# Antibody Fv swaps against Stationary phase growth adaptation protein

The target is Stationary phase growth adaptation protein: MLDEVMQWKAFEAEDGTIFDLSFLDAKKVTYTHSFAGKPDVSYDFWVTYSCHCFTKDYPHQSEAEQQALAYVSPKETRPFCQQRYILARQHLCQIVENLASAEYTITDAGYGSYITAKVLTDDGETVWYHVPFRVYRERKKYRLHVLSAYPAPERRGGGKIGFFKIAYNLRMGKPLPSNPHK

The starting Fv, numbered sequentially along its heavy (H:) and light (L:) chains: VH: QVQLQQSGPRLVRPSQTLSLTCAISGDSISDTFAYWSWIRQSPSRGLEWLGRTPGISGGSNDYAVSVKSRITVNPDTSRNQFTLQLNSVTPEDTALYYCARENFRIDSGYFYIAYWGQGTLVTVSS VL: QSALTQPASVSGSPGQSITISCTGTSSKPERLDSLSWYQQHPDKAPKVLLYEVSKRPSGVSSRFSGSKSGNTASLTISGLQAEDQADYHCSSSAGVDEWVFGGGTKLTVL

A model of the two together, with the target as the first chain:
Amino acid sequence: MLDEVMQWKAFEAEDGTIFDLSFLDAKKVTYTHSFAGKPDVSYDFWVTYSCHCFTKDYPHQSEAEQQALAYVSPKETRPFCQQRYILARQHLCQIVENLASAEYTITDAGYGSYITAKVLTDDGETVWYHVPFRVYRERKKYRLHVLSAYPAPERRGGGKIGFFKIAYNLRMGKPLPSNPHK
Amino acid sequence: QVQLQQSGPRLVRPSQTLSLTCAISGDSISDTFAYWSWIRQSPSRGLEWLGRTPGISGGSNDYAVSVKSRITVNPDTSRNQFTLQLNSVTPEDTALYYCARENFRIDSGYFYIAYWGQGTLVTVSS
Amino acid sequence: QSALTQPASVSGSPGQSITISCTGTSSKPERLDSLSWYQQHPDKAPKVLLYEVSKRPSGVSSRFSGSKSGNTASLTISGLQAEDQADYHCSSSAGVDEWVFGGGTKLTVL
């Protein structure tokens, strides 16, 4: 069973502050591959986002802190994380909607997943915003599920994979491409 | 050194749109940890945060609930500046308006206001 | 009513230490974890002194320090100087669509 959520309820903090999450609701995204002298090929994906895109379980949090931040999703309860929320509001949907762009290099993340990353700063402090995802076919519908979205000091390595190679193989029913670089 | 220089008219009539510009030097409007905001100050209400923009393409603006229906903050990357538009003003919008740079603290997820413009007193009256 | 309460005024003599309080109306201490302090001289824009309770930006004197206990944050100014005479504002970020400011404290150096 898939763990995709169609609509995310807002997070309501105990003091009444509301954090809208509807920007992470499921949506259709079209990726268009253009060829010289040929018609464009479009790939429609239904995109869903995991609650890991806006929650994080920190070891230092007390039971009271975790309870105050508890966000209940269909599969799990996790503490709401403002850091991840803000980063997702500013970067996540733009990255996912432009995965086919030359701006974003996609690499094999292992375990049937792919990952891309965006550098957030180069002025004395470098942070890479990582976006791991999976693709799959459900009948005639193509799905893209964002597994998480998180900052890290270094870019995660891996063998490069073209987005349209992923999309083409998914459409044709071929094995998804892999590139297990160390 | 980051500097914020404000410009715009100081007198606006009721029902018109208040428009202010903030020019940025010593930083890029597109800095991924920077947010560019407007704050106003009046004797009766003190400091009030109005809204912010991240300055990047496709980023989400945040607006205070009290002005959300009337406010727009627009970045202009080509001129390295951002603007405030506040529609349908009344005399209660009379205040000293500041532009500001907010720093997003990635470790905590919190913001603070790192740099402030010089301020522009805007009077709304007939 | 402001969600952050500051005393309207405080005073001190040069060389003394003084403390300005900022008390939240929320029972949740994590609201204060984002608390910042701003100094404002007459006819001037505010300037940041502290963020996240006690963190000091580069260029801010170590005479300024911050702490919190329970639902109250405190700004302490040690070795009080004449130029410390100013208004002091505390502030807390509330989600993404609200900043909460205290009413401000006027510090007089006698």

Every structure and binding outcome here comes from computation, not from experiment.

## Design 1: H:Y35F

H:Y35, in CDR-H1, rests against target Q90, and the swap to phenylalanine removes only its hydroxyl. Predicted affinity decreases sharply relative to the template, meaning the best design so far, here the starting Fv.

The variant cannot be placed reliably on the target, so there are no new contacts to read. The hydroxyl may support a polar interaction or the shape of the loop.

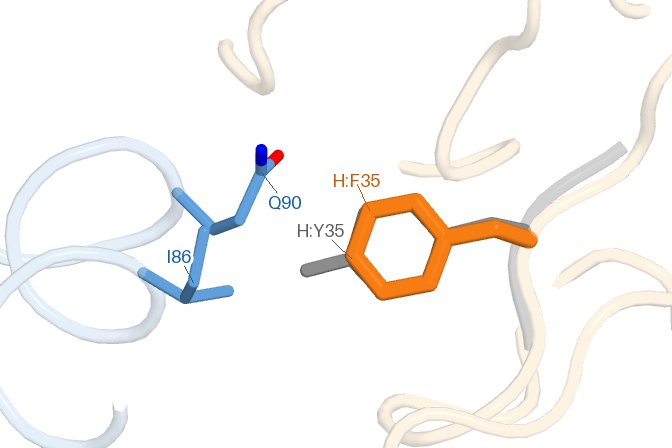
H:Y35F is shown with the old side chain in gray, the new one in orange and target I86 and Q90 in blue. Dashes in these pictures mark polar contacts in a single prediction; only those that persist from model to model count as bonds in the text.

## Design 2: L:K28N

In CDR-L1, L:K28 lies against target E14 and is replaced by a shorter, neutral asparagine. The result is a large predicted loss.

No dependable binding arrangement emerges. Lysine's reach and positive charge plausibly suit the acidic patch at target E14 and D15, and asparagine offers neither.

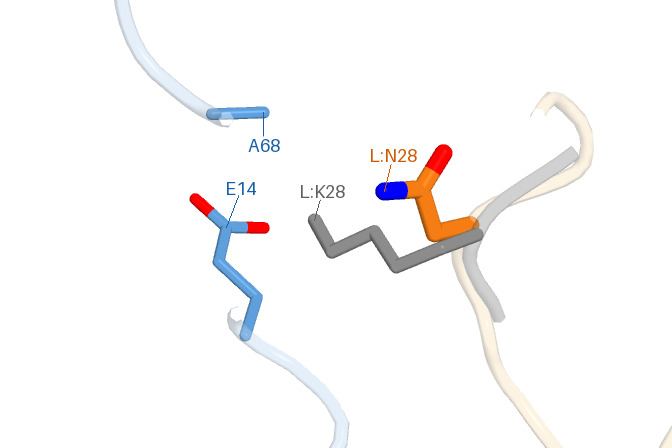
L:K28N is overlaid on the earlier design's pose, with target E14 and A68.

## Design 3: L:A94Y

L:A94, in CDR-L3, only grazes target T17. With tyrosine in its place, predicted binding is greatly reduced.

The modelled complex becomes uncertain. A likely explanation is that the ring does not fit where the methyl group does, since a light contact need not mean spare room.

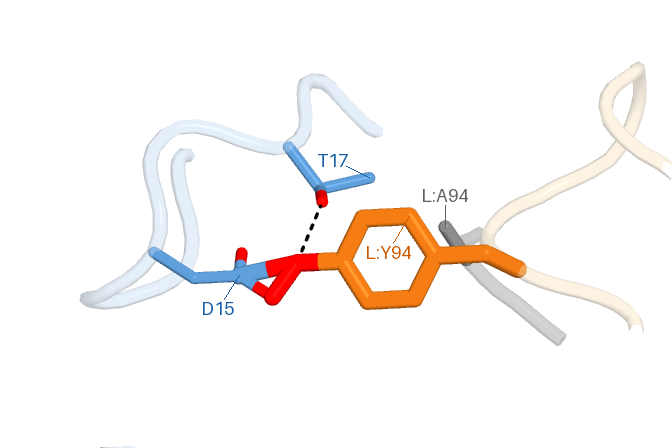
L:A94Y is shown with target D15 and T17.

## Design 4: H:T32S

This swap takes a methyl group from H:T32, a CDR-H1 residue in faint contact with target H91, L120 and T121. Predicted affinity decreases steeply.

The Fv has no well-defined placement, and those faint contacts do not explain so large an effect. Threonine's branched side chain may help hold the loop in shape.

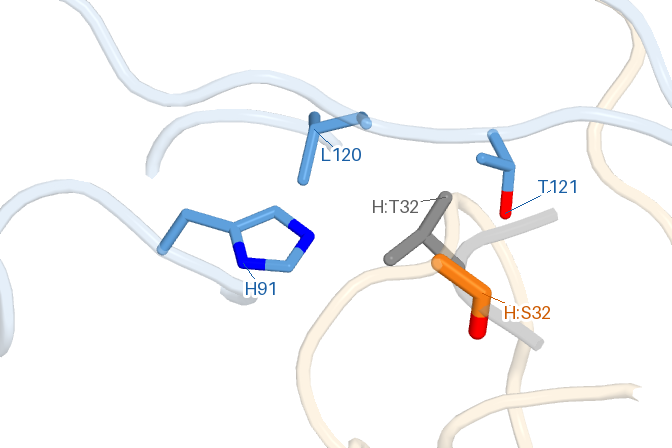
H:T32S appears with target H91, L120 and T121.

## Design 5: H:F33Y

The CDR-H1 ring of H:F33 sits against target L120 and V127, and tyrosine adds a hydroxyl to its tip. This brings a large predicted loss.

The structure is too uncertain to assign contacts. Both neighbors of the old ring are nonpolar, so the hydroxyl may be crowded or buried without a hydrogen-bond partner.

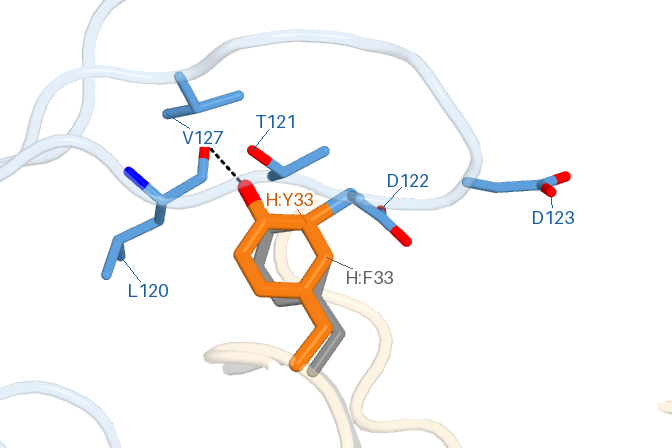
H:F33Y is drawn with target L120, T121, D122, D123 and V127.

## Design 6: H:P54T

H:P54, in CDR-H2, presses against target Q90. When it becomes threonine, predicted binding is strongly reduced.

There is no trustworthy pose to inspect. Proline restricts the backbone while offering a compact nonpolar surface, and threonine may fail to preserve either feature.

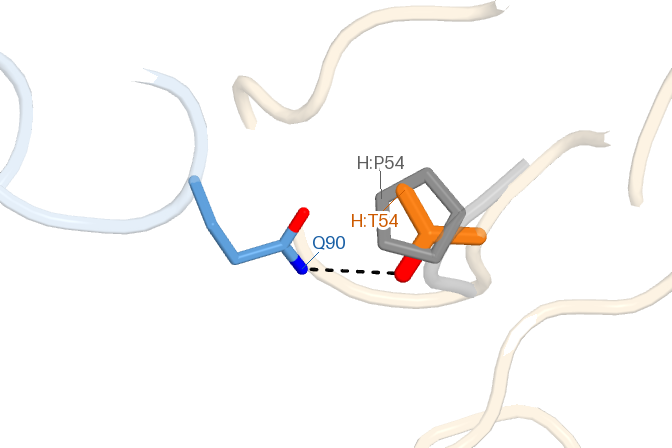
H:P54T is shown beside target Q90.

## Design 7: H:G109K

H:G109, in CDR-H3, makes a backbone hydrogen bond to target Q82. Lysine adds a long, charged side chain, and predicted affinity decreases by a wide margin.

The new contacts cannot be determined with confidence. Glycine may allow a backbone turn or a close approach to target Q82 that lysine prevents. The starting Fv is still the template.

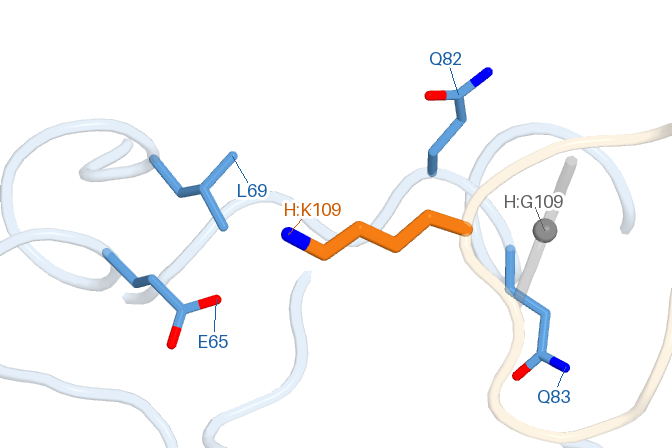
H:G109K appears with target E65, L69, Q82 and Q83.

## Design 8: H:S60I

H:S60, a small polar residue in CDR-H2, just brushes target R89. The swap to isoleucine gives a predicted gain, and H:S60I joins the template.

H:I60 packs against target F23 and R89. The larger nonpolar side chain probably fills space that serine leaves open, meeting the phenyl ring and perhaps the hydrocarbon stem of the arginine. Even a charged target residue can offer a surface for packing.

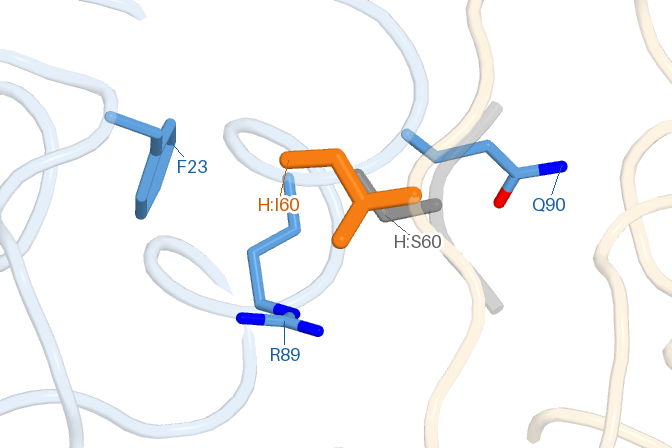
H:S60I is shown with target F23, R89 and Q90.

## Design 9: H:F104V

H:F104, in CDR-H3, covers I86 and L87 on a target helix. With the smaller valine, predicted binding is reduced, so the template keeps phenylalanine.

H:V104 only skims target I86 and no longer reaches L87. Nearby, H:I106 loses its packing against target P151. Valine is hydrophobic too, but it appears too short to cover this patch.

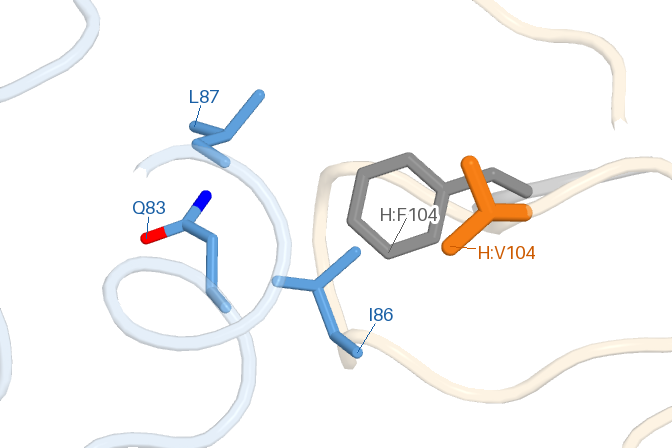
H:F104V is drawn with target Q83, I86 and L87.

## Design 10: H:I106L

In CDR-H3, H:I106 forms a backbone hydrogen bond to target Q83 and lies against target L87, V127 and P151. Leucine has the same size but branches farther from the backbone. Predicted affinity increases, and the template now carries H:S60I and H:I106L.

H:L106 keeps the hydrogen bond and the contacts with target L87 and V127, while its remaining packing shifts from target P151 to Q83. Because the chemistry hardly changes, a better match of shape is the likely reason.

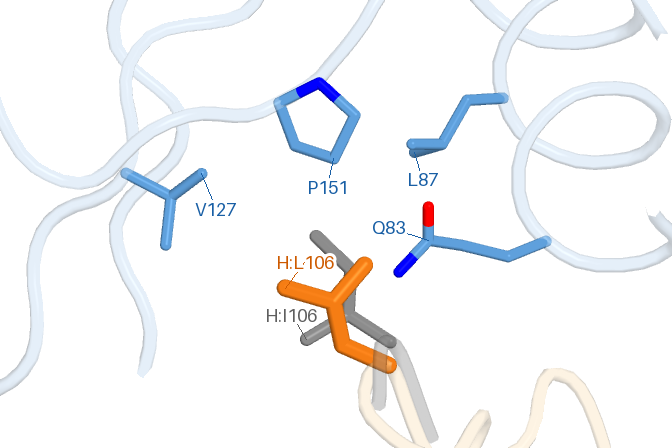
H:I106L appears with target Q83, L87, V127 and P151.

## Design 11: H:Y35T

In the current template, H:Y35 of CDR-H1 makes only glancing contact with target I86 and Q90. Threonine retains a hydroxyl but drops the ring. The predicted loss is large, and tyrosine stays.

H:T35 scarcely reaches target Q90. H:I56 gains packing against target H91, but H:T32 loses its backbone hydrogen bond to target Q90. Taken with H:Y35F, this suggests that the position needs ring and hydroxyl together, perhaps to brace CDR-H1 against the helix.

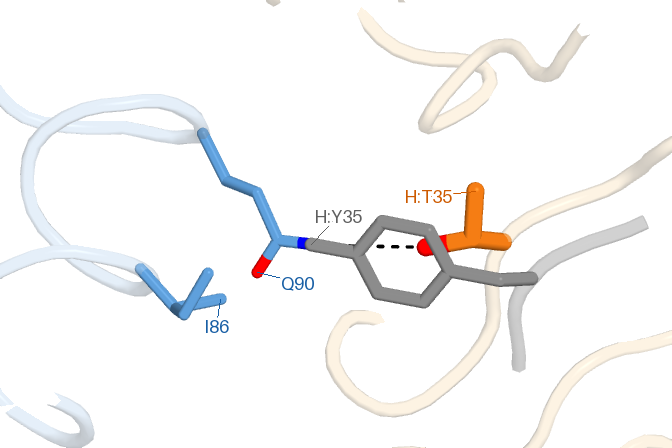
H:Y35T is shown with target I86 and Q90.

## Design 12: H:P54Q

H:P54 of CDR-H2, still resting on target Q90, is exchanged for a flexible, polar glutamine. Predicted affinity decreases sharply, and the swap is not kept.

As with threonine here, the complex has no reliable geometry. The similar result for two differently shaped side chains points to a need for proline's rigidity or its compact nonpolar ring.

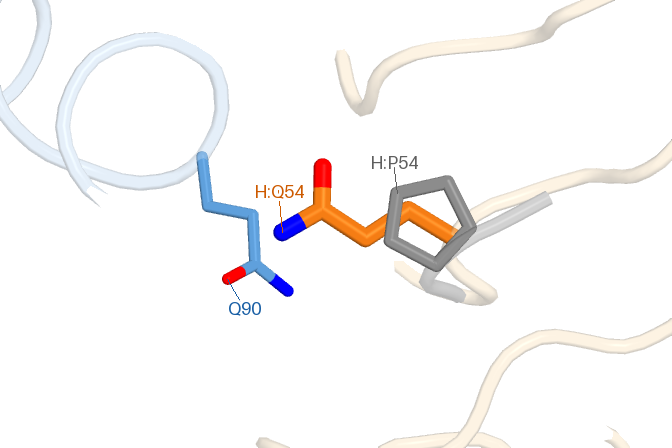
H:P54Q is drawn beside target Q90.

## Design 13: L:E30R

L:E30, in CDR-L1, holds its negative charge close to that of target E14. Arginine reverses the charge and lengthens the side chain. Predicted binding is greatly improved, and L:E30R joins H:S60I and H:I106L in the template.

L:R30 forms a salt bridge with target D15, hydrogen-bonds to target Q82 and packs against target A13, D15 and F19. Its neighbor L:R31 gives up its own salt bridge to D15. Elsewhere, packing appears between H:F33 and target V127, L:A94 and target T17, and L:V96 and target F19.

The gain probably comes from turning repulsion into attraction while seating the Fv more closely. This design alone cannot separate the effect of charge from that of reach.

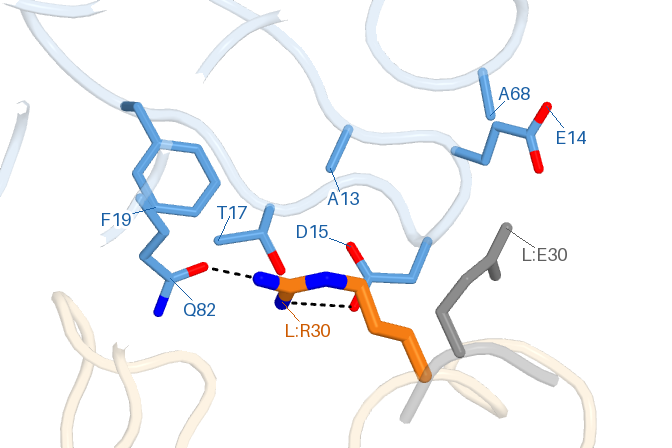
L:E30R is shown with target residues including A13, E14, D15, F19 and Q82.

## Design 14: L:V96F

L:V96, in CDR-L3, nestles against target F19 and Y85. Enlarging it to phenylalanine produces a predicted loss, so valine remains in the template.

L:F96 retains both contacts and also reaches target T17 and I86, but H:F33 loses its packing against target V127. The ring may nudge the Fv out of its preferred seat, so that extra local contact comes at a cost to the heavy chain.

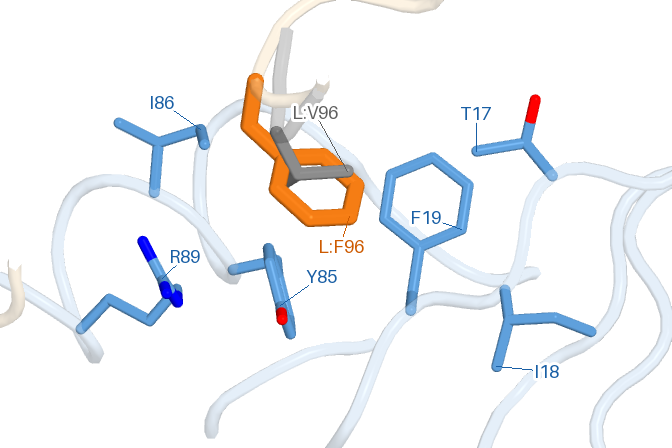
L:V96F appears with target T17, I18, F19, Y85, I86 and R89.

## Design 15: L:D97S

L:D97, in CDR-L3, has only marginal contact with target T17, and serine removes its charge. Predicted binding is essentially unchanged, and the template stays as it is.

L:S97 makes no consistent contact with the target, and H:F33 loses packing against target T121 at no clear cost. The side chain at this light-chain position seems to contribute little.

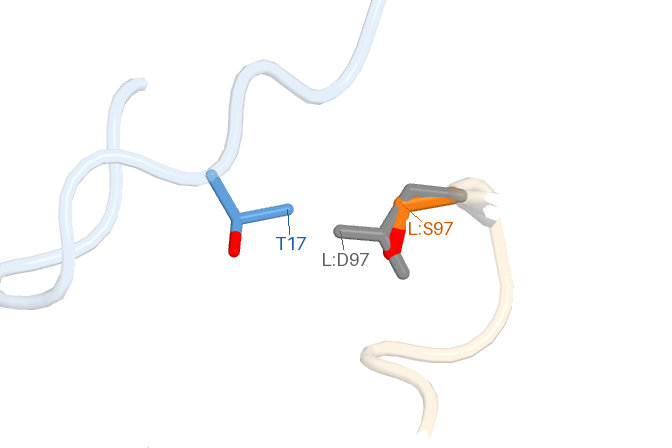
L:D97S is shown near target T17.

## The final design: H:S60I, H:I106L and L:E30R

Design 13 is the best overall, with a large predicted gain over the starting Fv and a confidently modelled interface.

Its sequence is: VH: QVQLQQSGPRLVRPSQTLSLTCAISGDSISDTFAYWSWIRQSPSRGLEWLGRTPGISGGINDYAVSVKSRITVNPDTSRNQFTLQLNSVTPEDTALYYCARENFRLDSGYFYIAYWGQGTLVTVSS VL: QSALTQPASVSGSPGQSITISCTGTSSKPRRLDSLSWYQQHPDKAPKVLLYEVSKRPSGVSSRFSGSKSGNTASLTISGLQAEDQADYHCSSSAGVDEWVFGGGTKLTVL

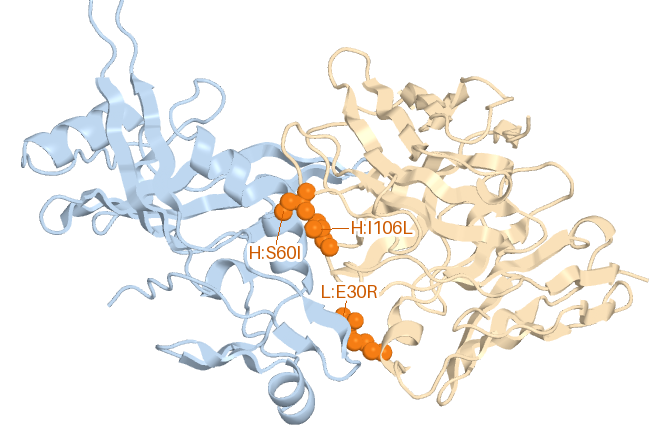
The whole final complex is shown with the target in pale blue, the binder in pale orange and the side chains from H:S60I, H:I106L and L:E30R as orange spheres.

## What the target wants from a binder

The predictions favor well-fitted packing along the target's helical stretch from Q82 to Q94. That means an aromatic ring at H:F104 over target I86 and L87, leucine at H:L106 against target Q83 and V127, and a nonpolar side chain at H:I60 against target F23 and R89. H:F33 spans target L87 and the strand residues T121, D122 and V127, where a ring without a hydroxyl is preferred.

They also favor complementary charge. The acidic patch at target E14 and D15 suits long, basic side chains at L:R30 and, judging from the starting Fv, L:K28. The final model also has salt bridges from H:D62 to target R89, H:D31 to target K118 and H:R101 to target D122, though no swap tests them.

The predictions favor keeping H:T32, H:Y35, H:P54 and H:G109, which probably shape the loops as well as touching the target. They argue against large rings at L:A94 and L:V96, a small replacement for H:F104, and an acidic residue in place of L:R30. Even conservative swaps in CDR-H1 call for care, since a single hydroxyl or methyl group there can make a large difference to predicted affinity.